Engineer: The target is a DUF924 family protein from Burkholderiales, or possibly one domain of it: MTRTEIEGALGSDVLDYWFADVDDSTQLGPQHPAFLRWNAKQPEVDSYIRERYSGLYGELQQLLQDGWQPGAVRDRLGAILVLDQFPRHMFRGLPKMYATDELARVLTLGTLETSVHRELPLAYAMFLYTPLMHSERVEDQQQMLALFGELRDAAKVKSPHNLQFFEMSYGYARRHLEIVERFGRFPHRNAVLGRTTTESEAVFLTEPNSSF

The starting binder is an antibody Fv: VH: DVQLQESGPSLVKPSQTLSLTCSVTGDSININFGSWIRKFPGNRLEYMGYVLGDRPIFYNPSLKSRISITRDTSKNQYYLDLNSVTTEDTATYYCANNGLKYWGQGTLVTVSA VL: DIVLTQSPATLSVTPGNSVSLSCRASQSVDKYLHWYQQKSHESPRLLIKYAKTLESGIPSRFSGSGSGTDFTLSINSVETEDFGMYFCQQAYAFNFTFGGGTKLEIK

The predicted pose of the binder on its target:
Amino acid sequence: MTRTEIEGALGSDVLDYWFADVDDSTQLGPQHPAFLRWNAKQPEVDSYIRERYSGLYGELQQLLQDGWQPGAVRDRLGAILVLDQFPRHMFRGLPKMYATDELARVLTLGTLETSVHRELPLAYAMFLYTPLMHSERVEDQQQMLALFGELRDAAKVKSPHNLQFFEMSYGYARRHLEIVERFGRFPHRNAVLGRTTTESEAVFLTEPNSSF
Amino acid sequence: DVQLQESGPSLVKPSQTLSLTCSVTGDSININFGSWIRKFPGNRLEYMGYVLGDRPIFYNPSLKSRISITRDTSKNQYYLDLNSVTTEDTATYYCANNGLKYWGQGTLVTVSA
Amino acid sequence: DIVLTQSPATLSVTPGNSVSLSCRASQSVDKYLHWYQQKSHESPRLLIKYAKTLESGIPSRFSGSGSGTDFTLSINSVETEDFGMYFCQQAYAFNFTFGGGTKLEIK
């Protein structure tokens, strides 16, 4: 793909698929197709993403390695989705599902420095922040939880019919921080990553809400 | 097809914890919402709570401090724990899955001294 | 909470006649309204999902209509097997709620 084709795919095709027509006026209820796409393990979603976006994933990695970075906030979000969200669908159960988390994290941090993310619909911004929620660094988790708190507060004004959704998302984000504060990593990843599970982690993994 | 079956005690004393198991057989337990619903005498249905995979999504506010819904994927089971029961908790308890398409047969639980 | 009000509470009908059952929501639930049947000593059975979509295996004499706040379940030519309780349920908000039910009984 040419650079122009990649930028077009990131800023439009990727976002149009992931968000569809979601904006701050959309009710993000438990049976909304976007909510289900984001939160349910749907084999057809995994297959669609693998078939449609595996090529873009590979080409994006090459462009980033060659020193290119997306400029516009929509292109940055598209890149973050391709590096952070889509591998979890394309490579479910494989170490590769986490392989580009660091690239996504760097893009998120760079975007936050500019504050242009505050112009995004709240659900879009939530996914811009998600690479920090996937980080095993406590400082990233702390920053992420503050950002999810801002989403919840903004929803009270901009999207009050979605306050329950963003409160639930905040609680989910807080759980991520709690685990990383306790263990310095996500124990549920140990098996996939070939990491030795400690005794305290083994006990934890038998508890409810120990994985994501 | 998916089949669900509730199991647990039929009689529980006030102040105890009601613990129920939903056993799921068929193709897969991980596809959709796993839910607990109860029907009171007089035909009133109450949605108690649900999980998406292993993640609790909702607990009814009237039950929030007393209810826990958990899952064991290796056994294809959902669990309901309801703490500190009173006679007001006497009901028929159902588990359901896949957007309430599949329901268990229900189990009557009586809370009585 | 979103309150669902079903009417009438009881509906008596001679088999062969057609009926309509009402469900009214206290606020808009868009299309996220489902209908269930529960016969004596049986579990609830999903009839209609998303206000209008007939669930697989449900007879075509059942149909659903409405959106927003006002919903109707229609049964053309009621059969003896149709008697029992009917419930509506909203899945618009995360705190799902049921209506109080309509009892369909033989006249």
């Amino acid at each position: 793909m040419t650079r122009t084709e990649i930028e077009g795919a990131l800023g439009s095709d990727v976002l149009d698929y992931w968000f569809a027509d979601v904006d701050d006026s959309t009710q993000l209820g438990p049976q909304h197709p976007a909510f289900l796409r984001w939160n349910a393990k749907q084999p057809e979603v995994d297959s669609y993403i693998r078939e449609r976006y595996s090529g873009l994933y590979g080409e994006l990695q090459q462009l980033l390695q060659d020193g290119w970075q997306p400029g516009a906030v929509r292109d940055r979000l598209g890149a973050i989705l391709v590096l952070d969200q889509f591998p979890r669908h394309m490579f479910r159960g494989l170490p590769k599902m986490y392989a580009t988390d660091e690239l996504a994290r760097v893009l998120t941090l760079g975007t936050l420095e500019t504050s242009v993310h505050r112009e995004l619909p709240l659900a879009y911004a939530m996914f811009l922040y998600t690479p920090l929620m996937h980080s095993e660094r406590v400082e990233d988790q702390q920053q992420m939880l503050a950002l999810f708190g801002e989403l919840r507060d903004a929803a009270k004004v901009k999207s009050p019919h979605n306050l329950q959704f963003f409160e639930m998302s905040y609680g989910y984000a807080r759980r991520h921080l709690e685990i990383v504060e306790r263990f310095g990593r996500f124990p549920h990843r140990n098996a996939v990553l070939g990491r030795t599970t400690t005794e305290s982690e083994a006990v934890f993994l038998t508890e409810p809400n120990s994985s994501f | 097809d998916v089949q669900l079956q509730e199991s647990g005690p039929s009689l529980v004393k006030p102040s105890q914890t009601l613990s129920l198991t939903c056993s799921v057989t068929g193709d897969s337990i991980n596809i959709n919402f796993g839910s607990w619903i109860r029907k009171f005498p007089g035909n009133r249905l109450e949605y108690m709570g649900y999980v998406l995979g292993d993640r609790p999504i909702f607990y009814n506010p009237s039950l929030k401090s007393r209810i826990s819904i958990t899952r064991d994927t290796s056994k294809n089971q959902y669990y309901l724990d309801l703490n500190s029961v009173t006679t007001e908790d006497t009901a028929t308890y159902y588990c359901a899955n896949n957007g309430l398409k599949y329901w268990g047969q229900g189990t009557l639980v009586t809370v009585s001294a | 909470d979103i309150v669902l009000t079903q009417s009438p509470a009881t509906l008596s009908v001679t088999p062969g006649n057609s009926v309509s059952l009402s469900c009214r929501a206290s606020q808009s639930v868009d299309k996220y309204l489902h209908w269930y049947q529960q016969k004596s000593h049986e579990s609830p059975r999903l009839l209609i999902k998303y206000a209008k979509t007939l669930e697989s295996g449900i007879p075509s004499r059942f149909s659903g209509s409405g959106s927003g706040t006002d919903f109707t379940l229609s049964i053309n030519s009621v059969e003896t097997e149709d008697f029992g309780m009917y419930f509506c349920q909203q899945a618009y908000a995360f705190n799902f709620t049921f209506g109080g039910g309509t009892k369909l009984e033989i006249k």

Where does it sit?

Analyst: On a surface of loops and helices that includes the target's Q27–H32 loop, the helix carrying F35 and N39, and the helix carrying Q164, F165 and M168. Binder residues are marked VH or VL, unmarked ones are the target's, and numbering is sequential along each chain. All structures and binding effects here are computed, not measured.

Engineer: What does VL Y50→L do in the first round?

Analyst: Predicted affinity falls sharply. This CDR-L2 tyrosine only grazes Q31, yet with leucine the complex cannot be modelled reliably. So light a contact doesn't explain the loss. The starting design remains the incumbent, the best so far.

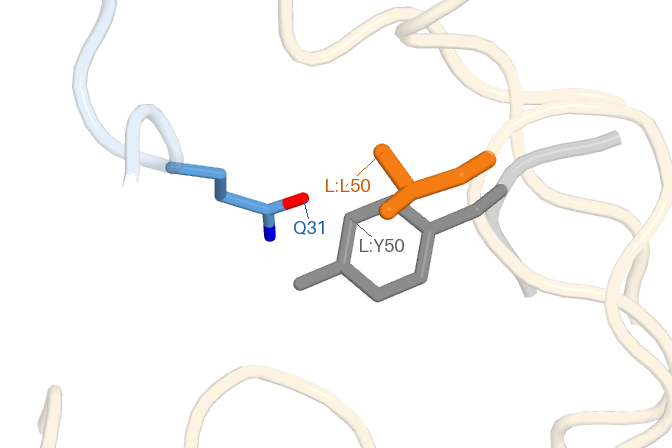
VL Y50→L beside target Q31, with the old side chain gray, the new one orange and the target blue. Throughout, dashed lines are the polar contacts of just the one model drawn; only those that persist from model to model count as bonds in the text.

Engineer: And VH F33→L/P56→G with VL Y50→N/F94→Y?

Analyst: That comes out far behind in the prediction, with no dependable placement on the target. VL F94 in CDR-L3 has the most to lose, since it lies against G29, P30, F35, Q164, F165 and M168, while the other original residues hardly reach the target. No single substitution can be blamed.

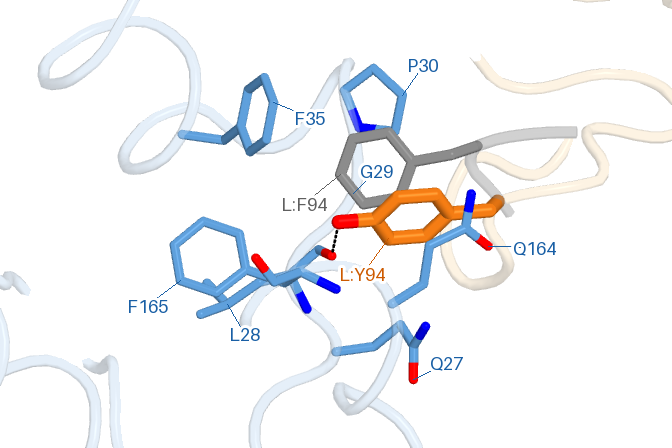
VL F94→Y with target Q27–P30, F35, Q164 and F165.

Engineer: What about VH I29→N/N32→D/R55→K/P56→F?

Analyst: Predicted binding is improved, and this becomes the incumbent. In CDR-H2, VH P56 only brushes N209, whereas phenylalanine settles against F35, N39, F165 and M168, a largely hydrophobic patch suited to a ring. VH K55 stays against Y172 and hydrogen-bonds to S169, replacing the arginine's bond to N39.

In CDR-H1, VH D32 newly reaches A40 and K41, bonding to the K41 backbone, while VH position 29 has no lasting contact either way. VL Y92 and VL F94 lose their backbone hydrogen bonds. Covering the patch plausibly helps, but the substitutions share the credit.

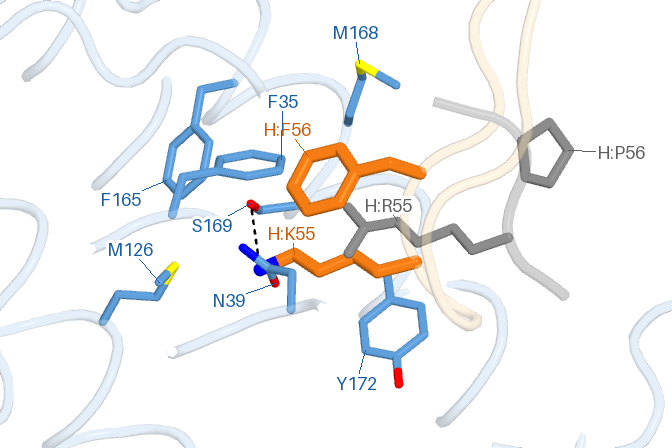
VH R55→K/P56→F with target F35, N39, F165, M168, S169 and Y172, the old binder overlaid on the new pose.

Engineer: How does VL F94→N fare on that background?

Analyst: It is predicted to be damaging. The phenylalanine spans P30, F35, Q164, F165 and M168, but asparagine merely skims the Q27–P30 stretch and Q164. A small polar amide probably cannot cover that greasy surface, and a new salt bridge from VL K31 to D21 doesn't make up the difference.

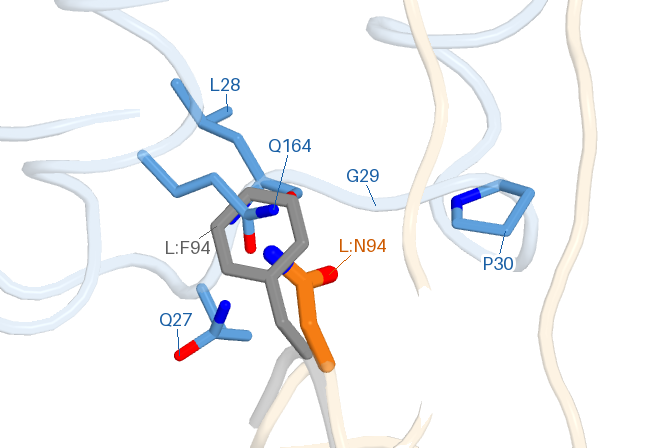
VL F94→N with target Q27–P30 and Q164, the old binder overlaid on the new pose.

Engineer: What happens with VH L52→W?

Analyst: Predicted affinity falls. The CDR-H2 leucine rests on F35 and N39, and tryptophan adds L36 and A40. However, VH Y50 leaves P30 and VH K55 moves from S169 toward W38 and N39. The bulky ring may gain its contacts by displacing its neighbours.

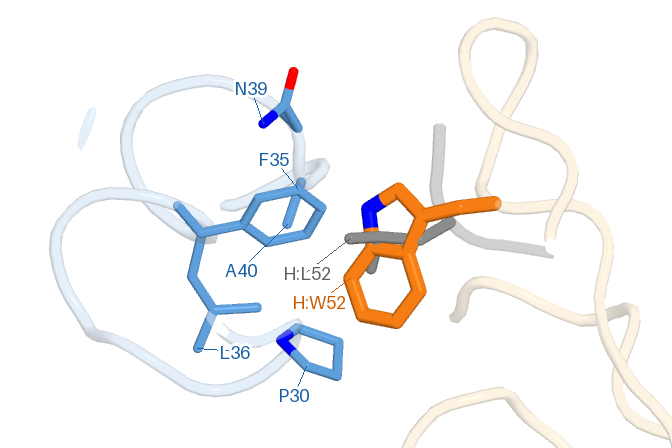
VH L52→W among target P30, F35, L36, N39 and A40.

Engineer: And VH L52→I?

Analyst: Predicted binding is essentially unchanged, so the incumbent keeps leucine. Isoleucine holds F35 and N39 and adds A40, though the hydrogen bonds from VH D54 to R175 and VH K55 to S169 disappear. An aliphatic side chain of the same size seems to fit about equally well.

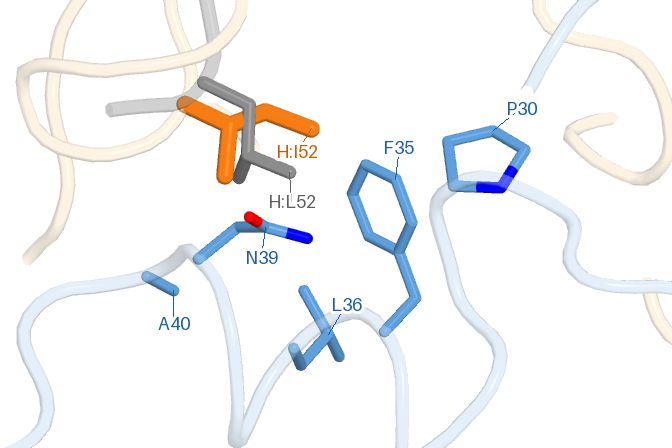
VH L52→I among target P30, F35, L36, N39 and A40.

Engineer: What does VL F94→W give?

Analyst: It is predicted to be tolerated, without an advantage, and isn't carried forward. Tryptophan keeps P30, F35, Q164 and M168, trades F165 for G29 and hydrogen-bonds to the L28 backbone. Another large aromatic can apparently do much the same job.

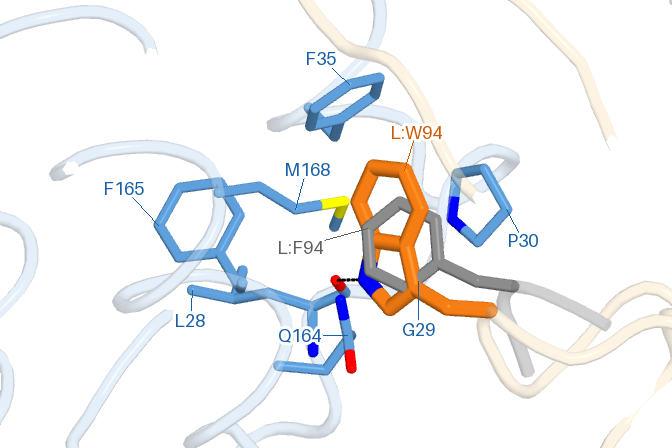
VL F94→W with target L28–P30, F35, Q164, F165 and M168.

Engineer: How about VH L52→I/D54→N with VL F94→M/F96→P?

Analyst: This round comes out behind in the prediction. VL M94 retains only Q164, and VL P96 scarcely meets P30, where the phenylalanine rests in the incumbent. VH I52 adds P30 and A40, while VH N54 keeps the backbone bond to R175 and exchanges F212 for N209 and S211. Since VH I52 alone is tolerated, losing the CDR-L3 rings is a plausible cause, though not an isolated one.

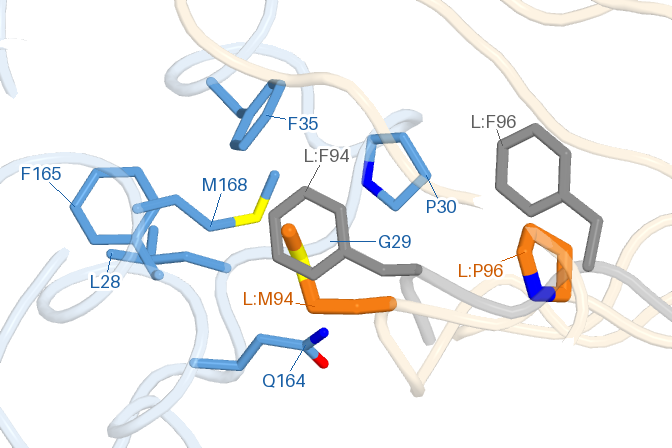
VL F94→M/F96→P with target L28–P30, F35, Q164, F165 and M168.

Engineer: And VH K55→R/F56→P with VL A93→V/F94→M?

Analyst: Predicted binding is reduced, and the binder shifts on the target. VH R55 keeps Y172 but not S169, and VH P56 gives up the hydrophobic patch except for a faint touch on M168. VL M94 leaves it too, turning to Q27, while VL position 93 swaps a glancing contact with P30 for one with Q27. Taking both rings off the patch probably matters, but the effects can't be separated.

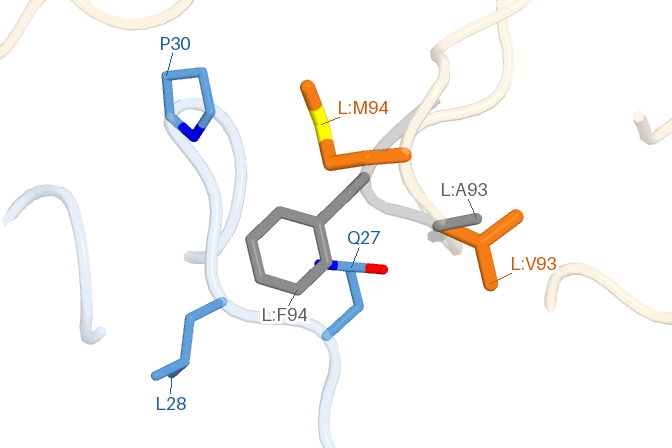
VL A93→V/F94→M with target Q27, L28 and P30, the old binder overlaid on the new pose.

Engineer: What comes of VH D32→N/L52→H with VL Y50→R/Y92→N?

Analyst: Predicted affinity falls steeply, and no trustworthy arrangement emerges. In the incumbent, VH D32 holds A40 and K41, VH L52 lies on F35 and N39, VL Y92 meets Q27, and VL Y50 skirts Q31 and L36. Several parts of the interface change at once, leaving the cause open.

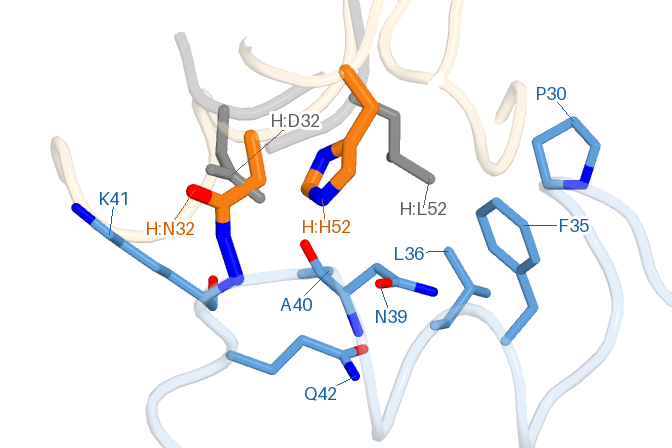
VH D32→N/L52→H with target P30, F35, L36 and N39–Q42.

Engineer: What about VH Y50→W?

Analyst: It comes out about level in the prediction, so the incumbent stands. Tryptophan keeps the CDR-H2 tyrosine's contact with P30 and extends to M168. Meanwhile VH F56 loses F165 and VH K55 trades S169 for W38 and N39, so gains and losses may cancel.

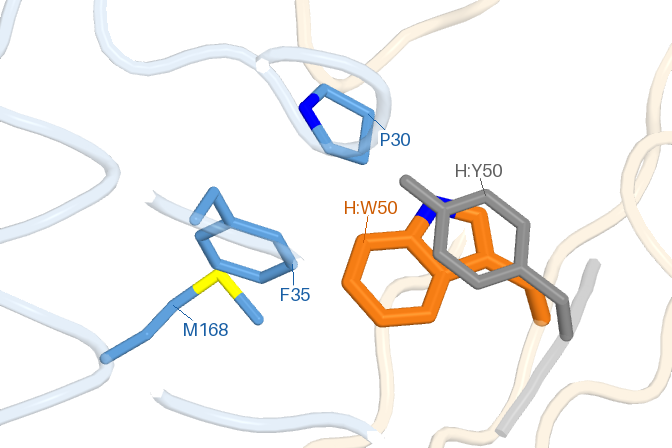
VH Y50→W beside target P30, F35 and M168.

Engineer: And VL F94→V?

Analyst: That substitution is predicted to be severely damaging. Of the ring's contacts, only a slight touch on Q164 survives. Valine is hydrophobic but short, which suggests that this position needs reach as well as a nonpolar surface.

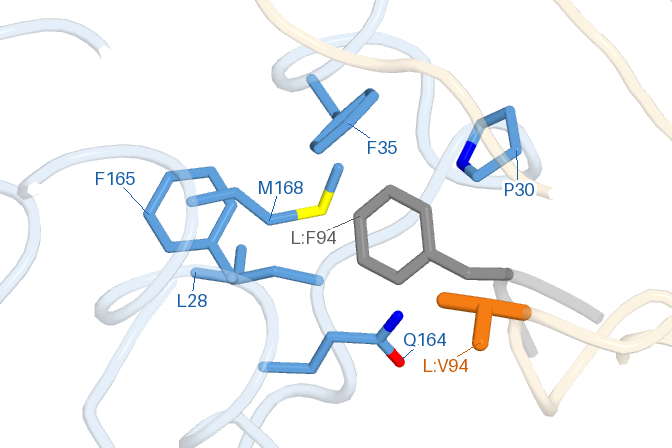
VL F94→V with target L28, P30, F35, Q164, F165 and M168.

Engineer: How does VH Y50→P with VL Y32→P/Y92→I/F96→D do?

Analyst: Predicted binding is greatly reduced. VH P50 loses P30, VL P32 loses Q31 and H32, and VL D96 leaves P30 and just grazes Q31. VL I92 still meets Q27. Stripping aromatics from around this target loop is a likely cause, although the prolines could also distort the binder's backbone.

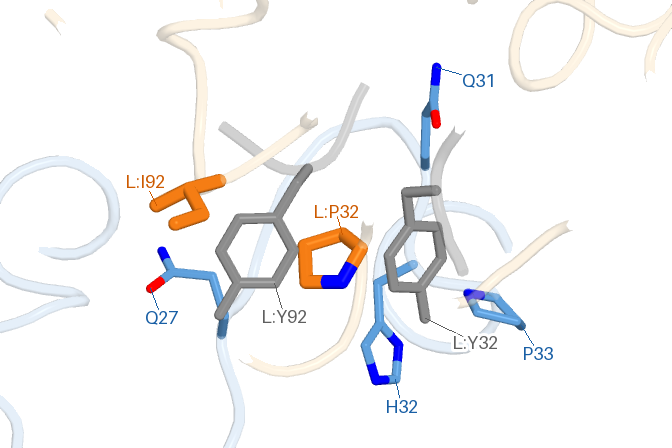
VL Y32→P/Y92→I with target Q27, Q31, H32 and P33.

Engineer: What does VL F94→Q do?

Analyst: It comes out behind in the prediction. Glutamine makes only passing contact with Q27, L28 and Q164, giving up P30, F35, F165 and M168. Though longer than asparagine, it seems similarly ill suited to that nonpolar surface.

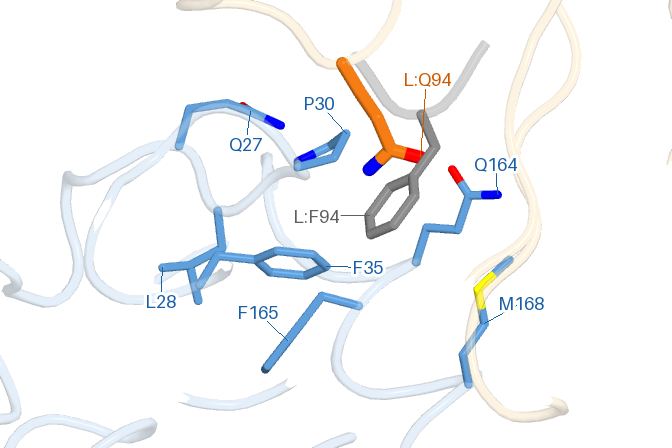
VL F94→Q with target Q27, L28, P30, F35, Q164, F165 and M168.

Engineer: And VL A93→V alone?

Analyst: Predicted affinity rises, making this the incumbent. Alanine hardly reaches P30, whereas valine rests against Q27, and its extra methyl groups probably fit the loop more closely. VL H34 loses its packing against Q31 but keeps the hydrogen bond. The same substitution is part of an earlier losing combination, so a group's result can hide a useful member.

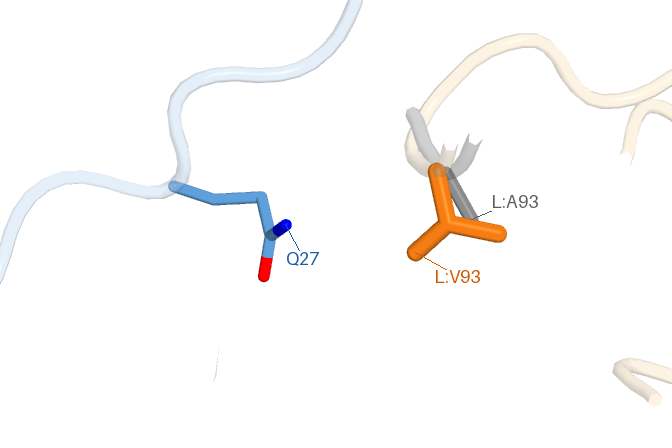
VL A93→V beside target Q27.

Engineer: What about VH D32→S/F33→Y/F56→V with VL Y32→N?

Analyst: That comes out far behind in the prediction, with the binder repositioned. VH S32 keeps the bond to the K41 backbone, and VH Y33 gains P30 and L36. But VH V56 holds only M168, losing F35, N39 and F165, and VL N32 lets go of Q31 and H32. Those lost rings may outweigh the gains, though neither change is tested alone.

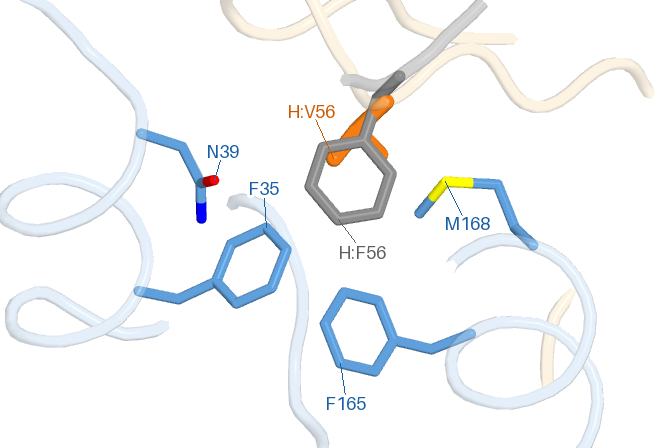
VH F56→V with target F35, N39, F165 and M168.

Engineer: Which design is best overall?

Analyst: The one carrying VH I29→N/N32→D/R55→K/P56→F and VL A93→V. Its predicted binding is greatly improved over the start, and its interface is modelled with confidence.

Its sequence is: VH: DVQLQESGPSLVKPSQTLSLTCSVTGDSNNIDFGSWIRKFPGNRLEYMGYVLGDKFIFYNPSLKSRISITRDTSKNQYYLDLNSVTTEDTATYYCANNGLKYWGQGTLVTVSA VL: DIVLTQSPATLSVTPGNSVSLSCRASQSVDKYLHWYQQKSHESPRLLIKYAKTLESGIPSRFSGSGSGTDFTLSINSVETEDFGMYFCQQAYVFNFTFGGGTKLEIK

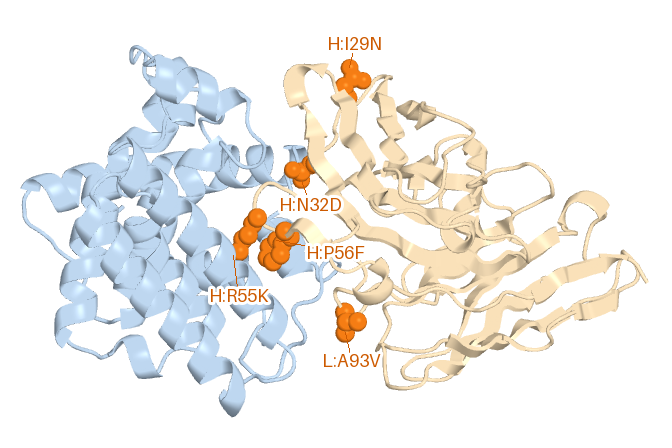
The whole final complex, with the target pale blue, the binder pale orange and side chains that differ from the start as orange spheres.

Engineer: So what does this target want from a binder?

Analyst: The predictions favor large aromatics at VL 94 and VH 56, covering F35, F165 and M168. The evidence is firmest at VL 94, where phenylalanine or tryptophan serves, while tyrosine appears only in a losing combination. Support for VH F56 comes from grouped substitutions, as does support for the polar contacts of VH D32 with K41 and VH K55 with S169.

Around the Q27–H32 loop, they favor valine at VL 93 and, less directly, aromatics at VH 50, VL 32 and VL 96. VH 52 suits leucine or isoleucine against F35 and N39. They disfavor short or amide side chains at VL 94, tryptophan at VH 52, removing several interface rings together, and replacing VL Y50, however slight its contacts look.